# Reviewing nanobody swaps against CutA

The target is the divalent-cation tolerance protein CutA from Nitrospirota.

Target sequence: MGTNSQDVWVVMVTVPNQEEADKIVDQTVGSHQAACATTIPLVHSTYWWEGKLVKDQETMVLLKTTVEKFQALQETIKKMHSYKVPEIIALPVMAGLPQYLEWVRDETH

Starting nanobody, numbered sequentially along the chain: QVQLVETGGGLVQAGGSLRLSCAASGSTFSDYDMGWFRQAPGKEREFVATIYSKNGSTYYADSVKGRFTISRDNGKNMVYLQMHSLKPEDTAIYYCAALLNEFGSHRDGYDYWGQGTQVTVSS

Structure prediction before any mutation:
């Protein structure tokens, strides 16, 4: 009997700054679309855009949620996000402390 | 393409206020993220403020937060920088810039730039 930890997802979102991160976290955690969020205040992003190597400073948000809430979570983030095509990607949890994973399920219904 | 022309620069005493304007010409102004940058003599150009096209949200450099306000009027193709509590350190050429980058932030990679307008803050 394996645990079904893979229904718990970590959603990675980059935003332009802490202020936007806070607004998104308040809405998504406050509405139980995510159980919690961890914010990394400063990350450096490097990517190609129109033939140029662009360097940005951004804020990373890690949201813990469930697969059932992801579509609603993504739509909320997309609406609030300043970027036209935001980075919103999900990683399934391969293993975790069972009590913690169950808490994530409980807080996202 | 977009062309940008800044106006409103000048000489002002420390503690004073100034409003910069940027007139944009060309199609699709409402699709561009707009920013203000500045460059003091002998220094690198630095970010001041951005206003995003998608949702109108704003972002400021720490050095100007609480003193400067960026705004836009899509109907007039204008971007503004309202500056209050000006300091001698704010002396610089101020540039309006425009970016059409669907994935991007506001600090690097702006595509279009105005010629700039001089702001001088005397002590």
């Amino acid at each position: 009997m394996g645990t079904n930890s893979q229904d718990v997802w970590v959603v990675m979102v980059t935003v332009p700054n802490q202020e936007e991160a806070d607004k998104i976290v308040d809405q998504t955690v406050g509405s139980h679309q995510a159980a919690c969020a961890t914010t990394i205040p400063l990350v450096h992003s490097t990517y190609w855009w129109e033939g140029k190597l662009v360097k940005d400073q951004e804020t990373m948000v890690l949201l813990k949620t469930t697969v059932e809430k992801f579509q609603a979570l993504q739509e909320t983030i997309k609406k609030m996000h300043s970027y036209k095509v935001p980075e919103i990607i999900a990683l399934p949890v391969m293993a975790g402390l069972p009590q913690y994973l169950e808490w994530v399920r409980d807080e996202t219904h | 393409q977009v062309q940008l022309v800044e106006t409103g620069g000048g000489l002002v005493q420390a503690g004073g206020s100034l409003r910069l304007s940027c007139a944009a010409s060309g199609s699709t102004f409402s699709d561009y993220d707009m920013g203000w940058f500045r460059q003091a003599p002998g220094k690198e150009r630095e970010f001041v403020a951005t206003i995003y096209s998608k949702n109108g949200s704003t972002y400021y450099a720490d050095s100007v937060k609480g003193r400067f306000t960026i705004s836009r009027d899509n109907g007039k193709n204008m971007v503004y920088l309202q500056m209050h509590s000006l300091k001698p350190e704010d002396t610089a050429i101020y540039y309006c810039a425009a970016l059409l980058n669907e994935f991007g932030s506001h600090r690097d990679g702006y595509d279009y730039w105005g010629q700039g307008t001089q702001v001088t803050v005397s002590s």

All structures and binding effects here come from computation, not experiment.

## K54→D / N101→V / S105→H

The design K54→D / N101→V / S105→H underperforms the starting nanobody by a wide margin in silico. Originally, binder K54 hydrogen-bonds to the target backbone at K78, H81 and Y83, binder N101 rests against target W49, and S105 only grazes the target. Aspartate cannot donate hydrogen bonds as lysine does, a plausible cost, but the variant has no reliable modelled position to check.

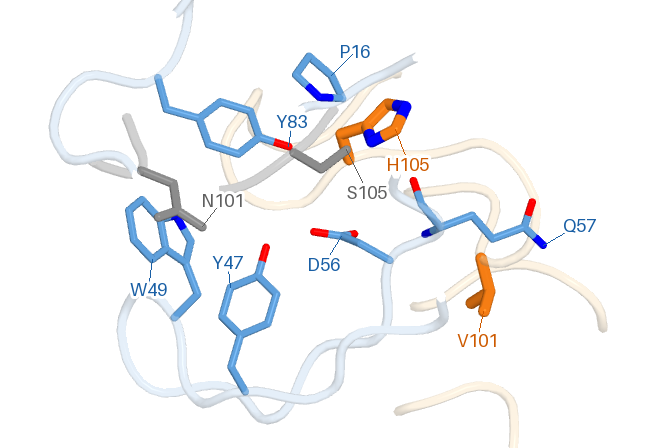
S105→H and N101→V near target Y47, W49 and D56, with old side chains gray, new ones orange and target residues blue. These views use one predicted model apiece and draw its polar contacts as dashes; the text counts only contacts that most of the models share.

## D31→F / N101→I

With D31→F / N101→I, computed binding goes down sharply. Binder D31 bonds to target K84 through its backbone, which phenylalanine could in principle preserve, while branched isoleucine may fit poorly where N101 meets target W49. The new complex is too uncertain to tell which swap matters.

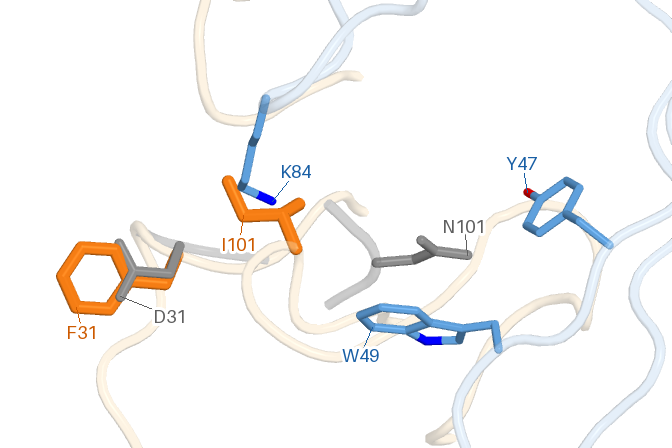
N101→I and D31→F laid onto the earlier pose, beside target Y47, W49 and K84.

## E102→P / H106→W / G109→A

Computed binding goes up greatly with E102→P / H106→W / G109→A, and this design becomes the running best. Binder P102 keeps glutamate's backbone hydrogen bonds with target K84 and V85 and adds contact with target W49. W106, like the histidine, lies against target P16, while A109 makes no lasting contact. Elsewhere, binder Y59 gains contacts with target E19 and E20, and binder S57 loses its bond to target S82.

Proline may stiffen the CDR3 loop in a useful shape, and tryptophan offers more nonpolar surface, but the gain belongs to the swaps as a group.

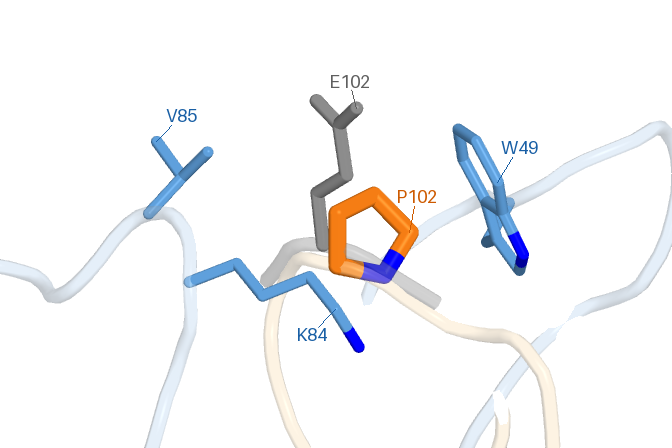
E102→P with target W49, K84 and V85.

## Y52→P / S53→Y / L100→Y / N101→F

The combination Y52→P / S53→Y / L100→Y / N101→F is expected to reduce affinity severely. In the running best, binder Y52 leans on target S82 and Y83, S53 hydrogen-bonds to target K84, and N101 bonds to target Y47 beside W49. Removing one ring and crowding in others may disrupt both loops, though no dependable arrangement emerges.

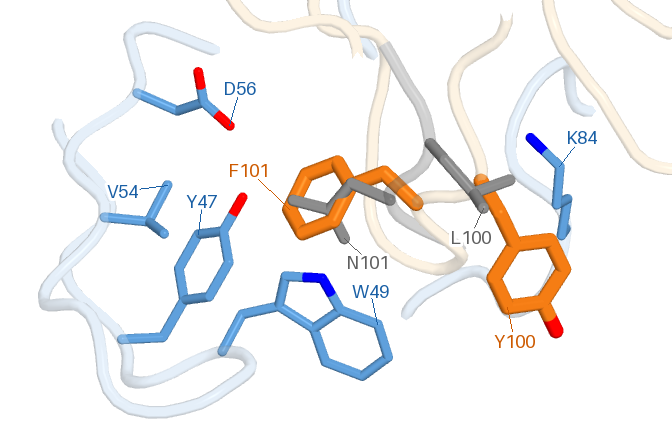
N101→F and L100→Y near target Y47, W49 and V54.

## D31→S / K54→N / P102→S / F103→R

In silico, D31→S / K54→N / P102→S / F103→R underperforms badly. The swaps shorten the binder lysine that reaches the target backbone, remove the proline beside target W49, and put a charge where binder F103 meets target Y47, W49 and V85. With the nanobody's placement unresolved, no single swap can be blamed.

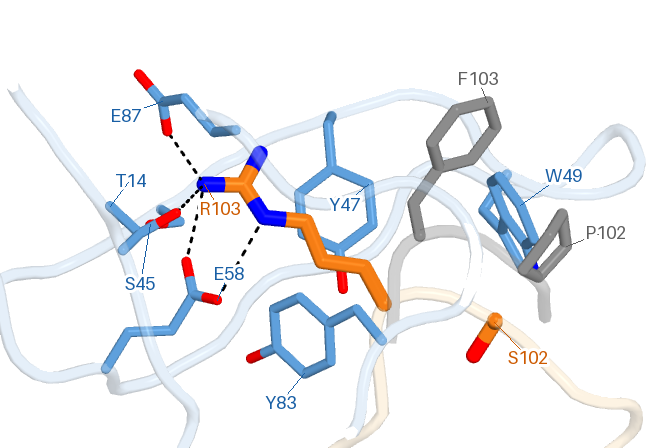
F103→R and P102→S among target Y47, W49, E58 and Y83.

## F103→R / D108→E

The pair F103→R / D108→E outperforms the running best in silico and is carried forward. Binder R103 gives up phenylalanine's contacts with target W49 and V85, but stays against Y47 and forms a salt bridge with target E58. Arginine seems suited to this spot, with a long stem for the ring and a charged tip for the acid.

Binder E108 reaches target K55 and D56, whereas the shorter aspartate has no stable partner, and binder D111 gains a hydrogen bond to target W49. Either swap could drive the improvement.

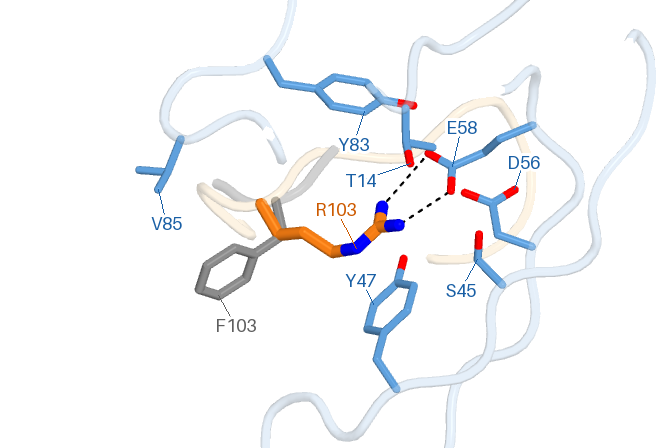
F103→R with target Y47, D56, E58 and V85.

## G104→L / E108→L

Computed binding goes down steeply for G104→L / E108→L. Binder G104 just brushes target Y47 and Y83, so leucine may lack room or distort the loop. The other leucine removes the binder's negative charge beside target K55. Both readings are tentative, since the model settles on no bound arrangement.

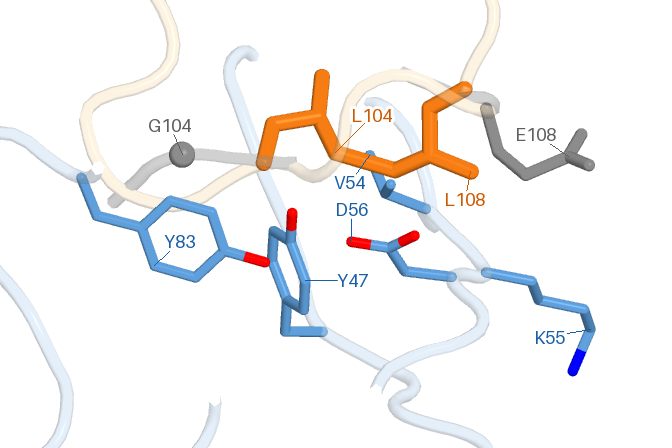
G104→L and E108→L near target Y47, K55, D56 and Y83.

## Y52→F / G104→P / A109→S

The design Y52→F / G104→P / A109→S strongly underperforms in silico. Phenylalanine retains the binder ring that meets target S82 and Y83 but drops its hydroxyl, and serine adds polarity where A109 touches target V54. Proline also restricts the backbone far more than glycine does. The resulting contacts cannot be read with confidence.

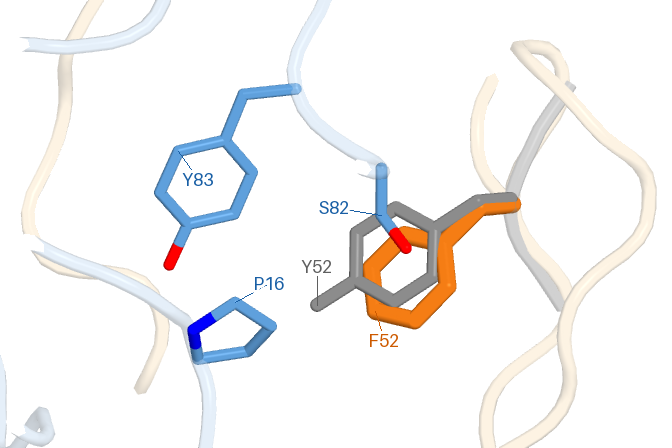
Y52→F laid onto the earlier pose, with target P16, S82 and Y83.

## P102→S / W106→R

Together, P102→S / W106→R are expected to reduce affinity greatly. Binder P102 sits against target W49 and K84, and binder W106 covers target P16 and N17. Trading both rings for flexible polar side chains probably sacrifices fit and rigidity, although the variant yields no trustworthy complex.

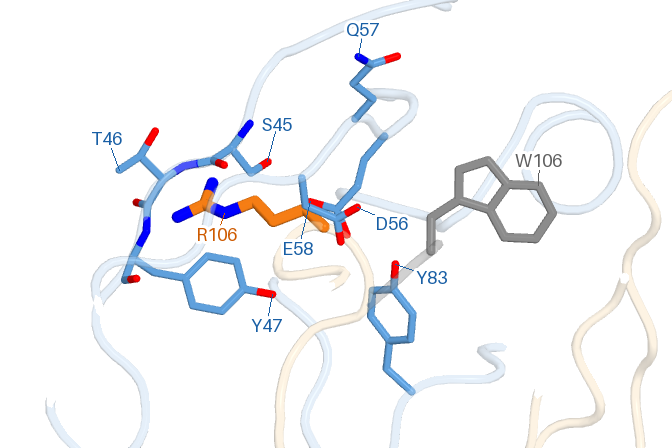
W106→R laid onto the earlier pose, near target D56, Q57, E58 and Y83.

## L100→T / S105→T / E108→N

With L100→T / S105→T / E108→N, computed binding goes down, and the running best stands. Locally the swaps look harmless: binder T105 keeps serine's hydrogen bond to target D56, N108 bonds to the same residue, and T100 remains at the fringe of target W49. However, binder W106 loses contact with target P16 and N17, and binder Y59 loses its bond to target E20. A shift in the loop may cost more than the local gains return.

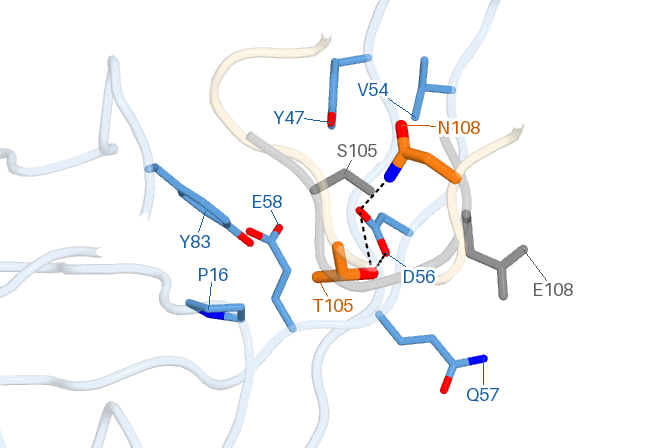
S105→T and E108→N with target P16, D56 and Q57.

## N55→G / D111→S

The swaps N55→G / D111→S underperform heavily in silico. They remove the binder side chains that hydrogen-bond to the target's M80 backbone and to its W49. Any relief of repulsion between binder D111 and target E50 is apparently insufficient, and the nanobody no longer has a well-defined placement.

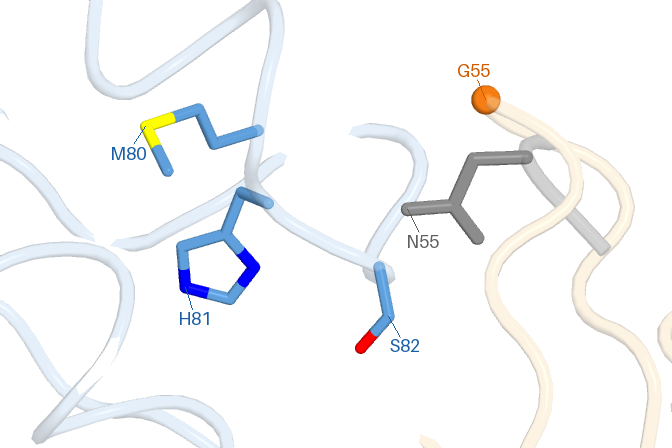
N55→G beside target M80, H81 and S82.

## Y52→H / S53→A

For Y52→H / S53→A, computed binding goes far down. Histidine offers target S82 and Y83 a smaller, more polar ring, and alanine lacks the hydroxyl with which binder S53 bonds to target K84. A weakened CDR2 grip is a reasonable inference, though the new geometry is uncertain.

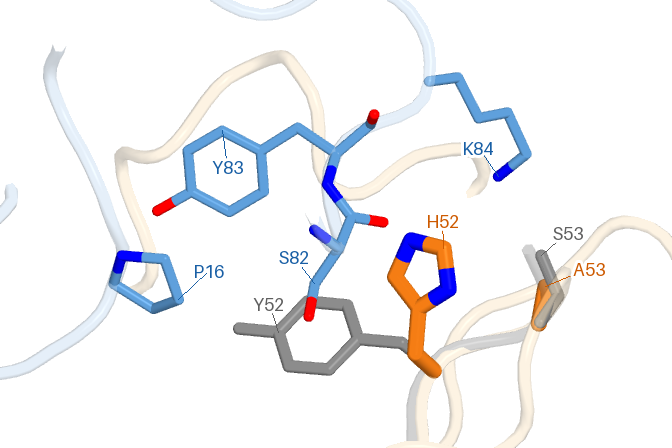
Y52→H and S53→A laid onto the earlier pose, with target P16, S82, Y83 and K84.

## R103→K / W106→L

The design R103→K / W106→L is expected to reduce affinity substantially. Binder K103 preserves the salt bridge with target E58 but loses arginine's contact with target Y47. L106 retains none of tryptophan's steady contacts with target P16, N17 and D56. Charge pairing alone seems unable to make up for the loss of these broad, flat groups.

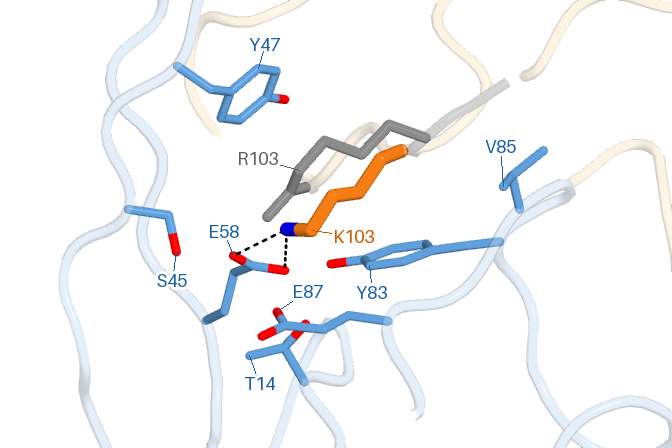
R103→K among target Y47, E58, Y83 and V85.

## N101→D / R107→Y

Computed binding goes down markedly with N101→D / R107→Y. Binder D101 stays against target W49 and adds a hydrogen bond to target Y47, but Y107 loses arginine's bond to target Q57. Neighboring binder W106 also comes away from target P16 and N17, suggesting a disturbance that spreads along the loop.

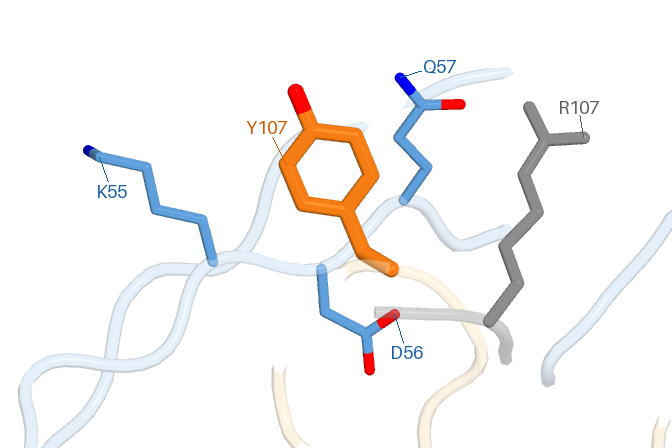
R107→Y beside target K55, D56 and Q57.

## G104→L / S105→Q / W106→S / D111→L

In silico, G104→L / S105→Q / W106→S / D111→L falls far short, underperforming the running best. The binder loses its large ring at target P16 and N17, along with the side chains that bond to target D56 and W49, while its glycine gains bulk. No credible complex is available to separate these effects.

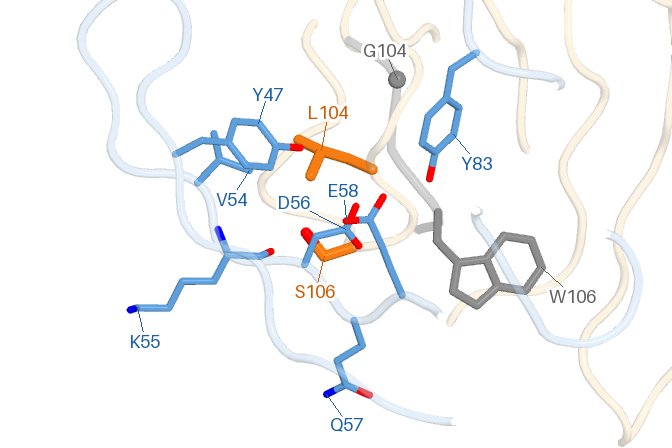
W106→S and G104→L laid onto the earlier pose, near target Y47, D56 and Y83.

## D31→S / L100→E / P102→S / G104→A

The set D31→S / L100→E / P102→S / G104→A is expected to reduce affinity sharply. Replacing both proline and glycine may reshape the stretch of binder backbone that pairs with target K84 and V85. Glutamate also brings a charge near target W49. The modelled docking is too doubtful to confirm either cause.

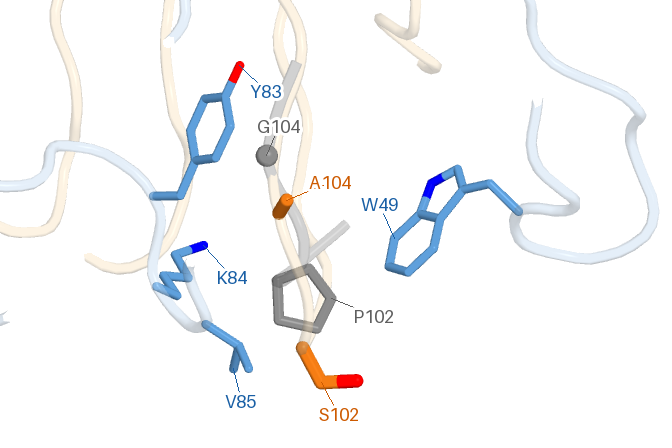
P102→S and G104→A with target W49, Y83, K84 and V85.

## S53→E / R103→P

With S53→E / R103→P, computed binding goes down a long way. Proline cannot reproduce binder R103's salt bridge to target E58, and glutamate, despite its complementary charge, may be too long for serine's place beside target K84. Where this variant would sit remains unclear.

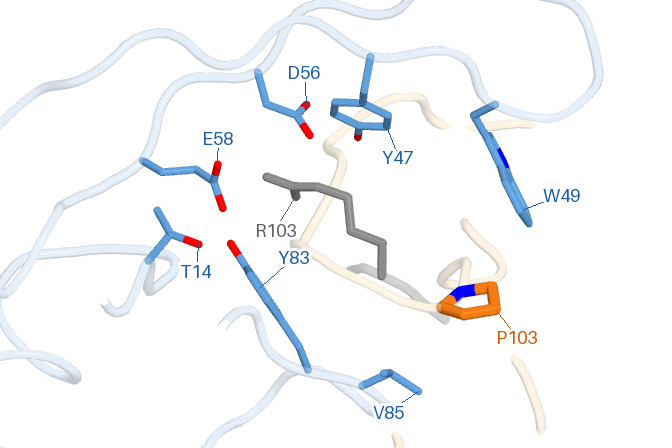
R103→P among target Y47, D56, E58 and Y83.

## L99→N / L100→T / S105→T / E108→N

The design L99→N / L100→T / S105→T / E108→N outperforms the running best in silico and replaces it. Binder T105 keeps the hydrogen bond to target D56, N108 touches D56 but leaves target K55, and T100 stays peripheral. Binder R103 gains a salt bridge to target D56, while binder W106 loses its backbone bond there but remains on target P16 and N17.

The same swaps without L99→N underperform, so that swap makes the difference in this combination. Neither leucine nor asparagine at binder position 99 steadily touches the target, so direct contacts do not explain it; an effect on loop shape is possible.

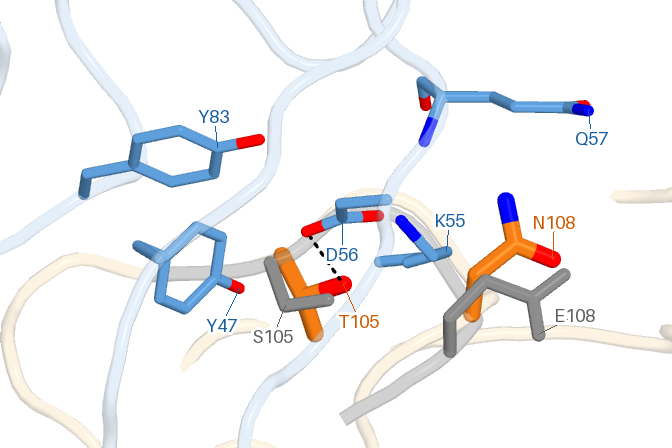
S105→T and E108→N with target K55, D56 and Q57.

## The combined swaps and what CutA favors

The best design overall carries L99→N / L100→T / E102→P / F103→R / S105→T / H106→W / D108→N / G109→A. It far outperforms the start in silico, and its interface is confidently predicted.

Final sequence: QVQLVETGGGLVQAGGSLRLSCAASGSTFSDYDMGWFRQAPGKEREFVATIYSKNGSTYYADSVKGRFTISRDNGKNMVYLQMHSLKPEDTAIYYCAANTNPRGTWRNAYDYWGQGTQVTVSS

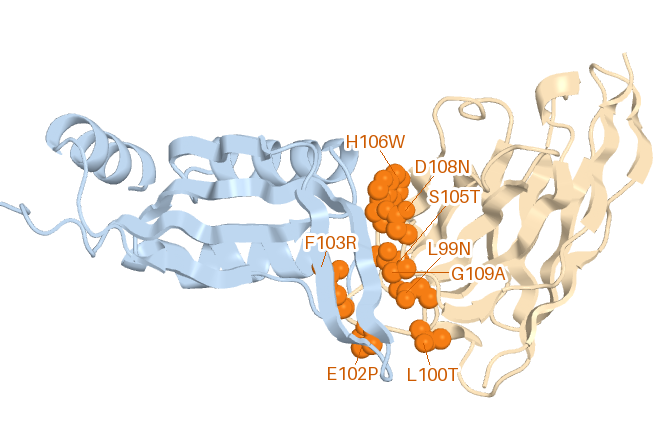
The whole final complex, with the target pale blue, the binder pale orange and side chains that differ from the start as orange spheres.

The predictions favor a CDR3 that pairs its backbone with target K84 and V85, with proline at binder position 102 resting against target W49. They favor arginine at 103, spanning target Y47 and the acidic D56 and E58, and tryptophan at 106 over target P16 and N17. Small polar binder residues complete the fit: N101 and D111 at target W49, and T105 and N108 at target D56.

In CDR2, the favored binder keeps the Y52 ring against target S82 and Y83, the S53 hydroxyl at target K84, and the long K54 side chain reaching the target backbone. Binder Y59 and K65 engage the target helix at E19 and E20, and binder D33 pairs with target K84.

Designs that alter binder positions 52 to 54, replace G104 or P102, or pull W106 off its patch all fare worse computationally. These swaps always come with others, so they are cautions more than individual rules. The predictions favor preserving those anchors and tuning the loop around them, including positions such as 99 that make no steady contact with the target.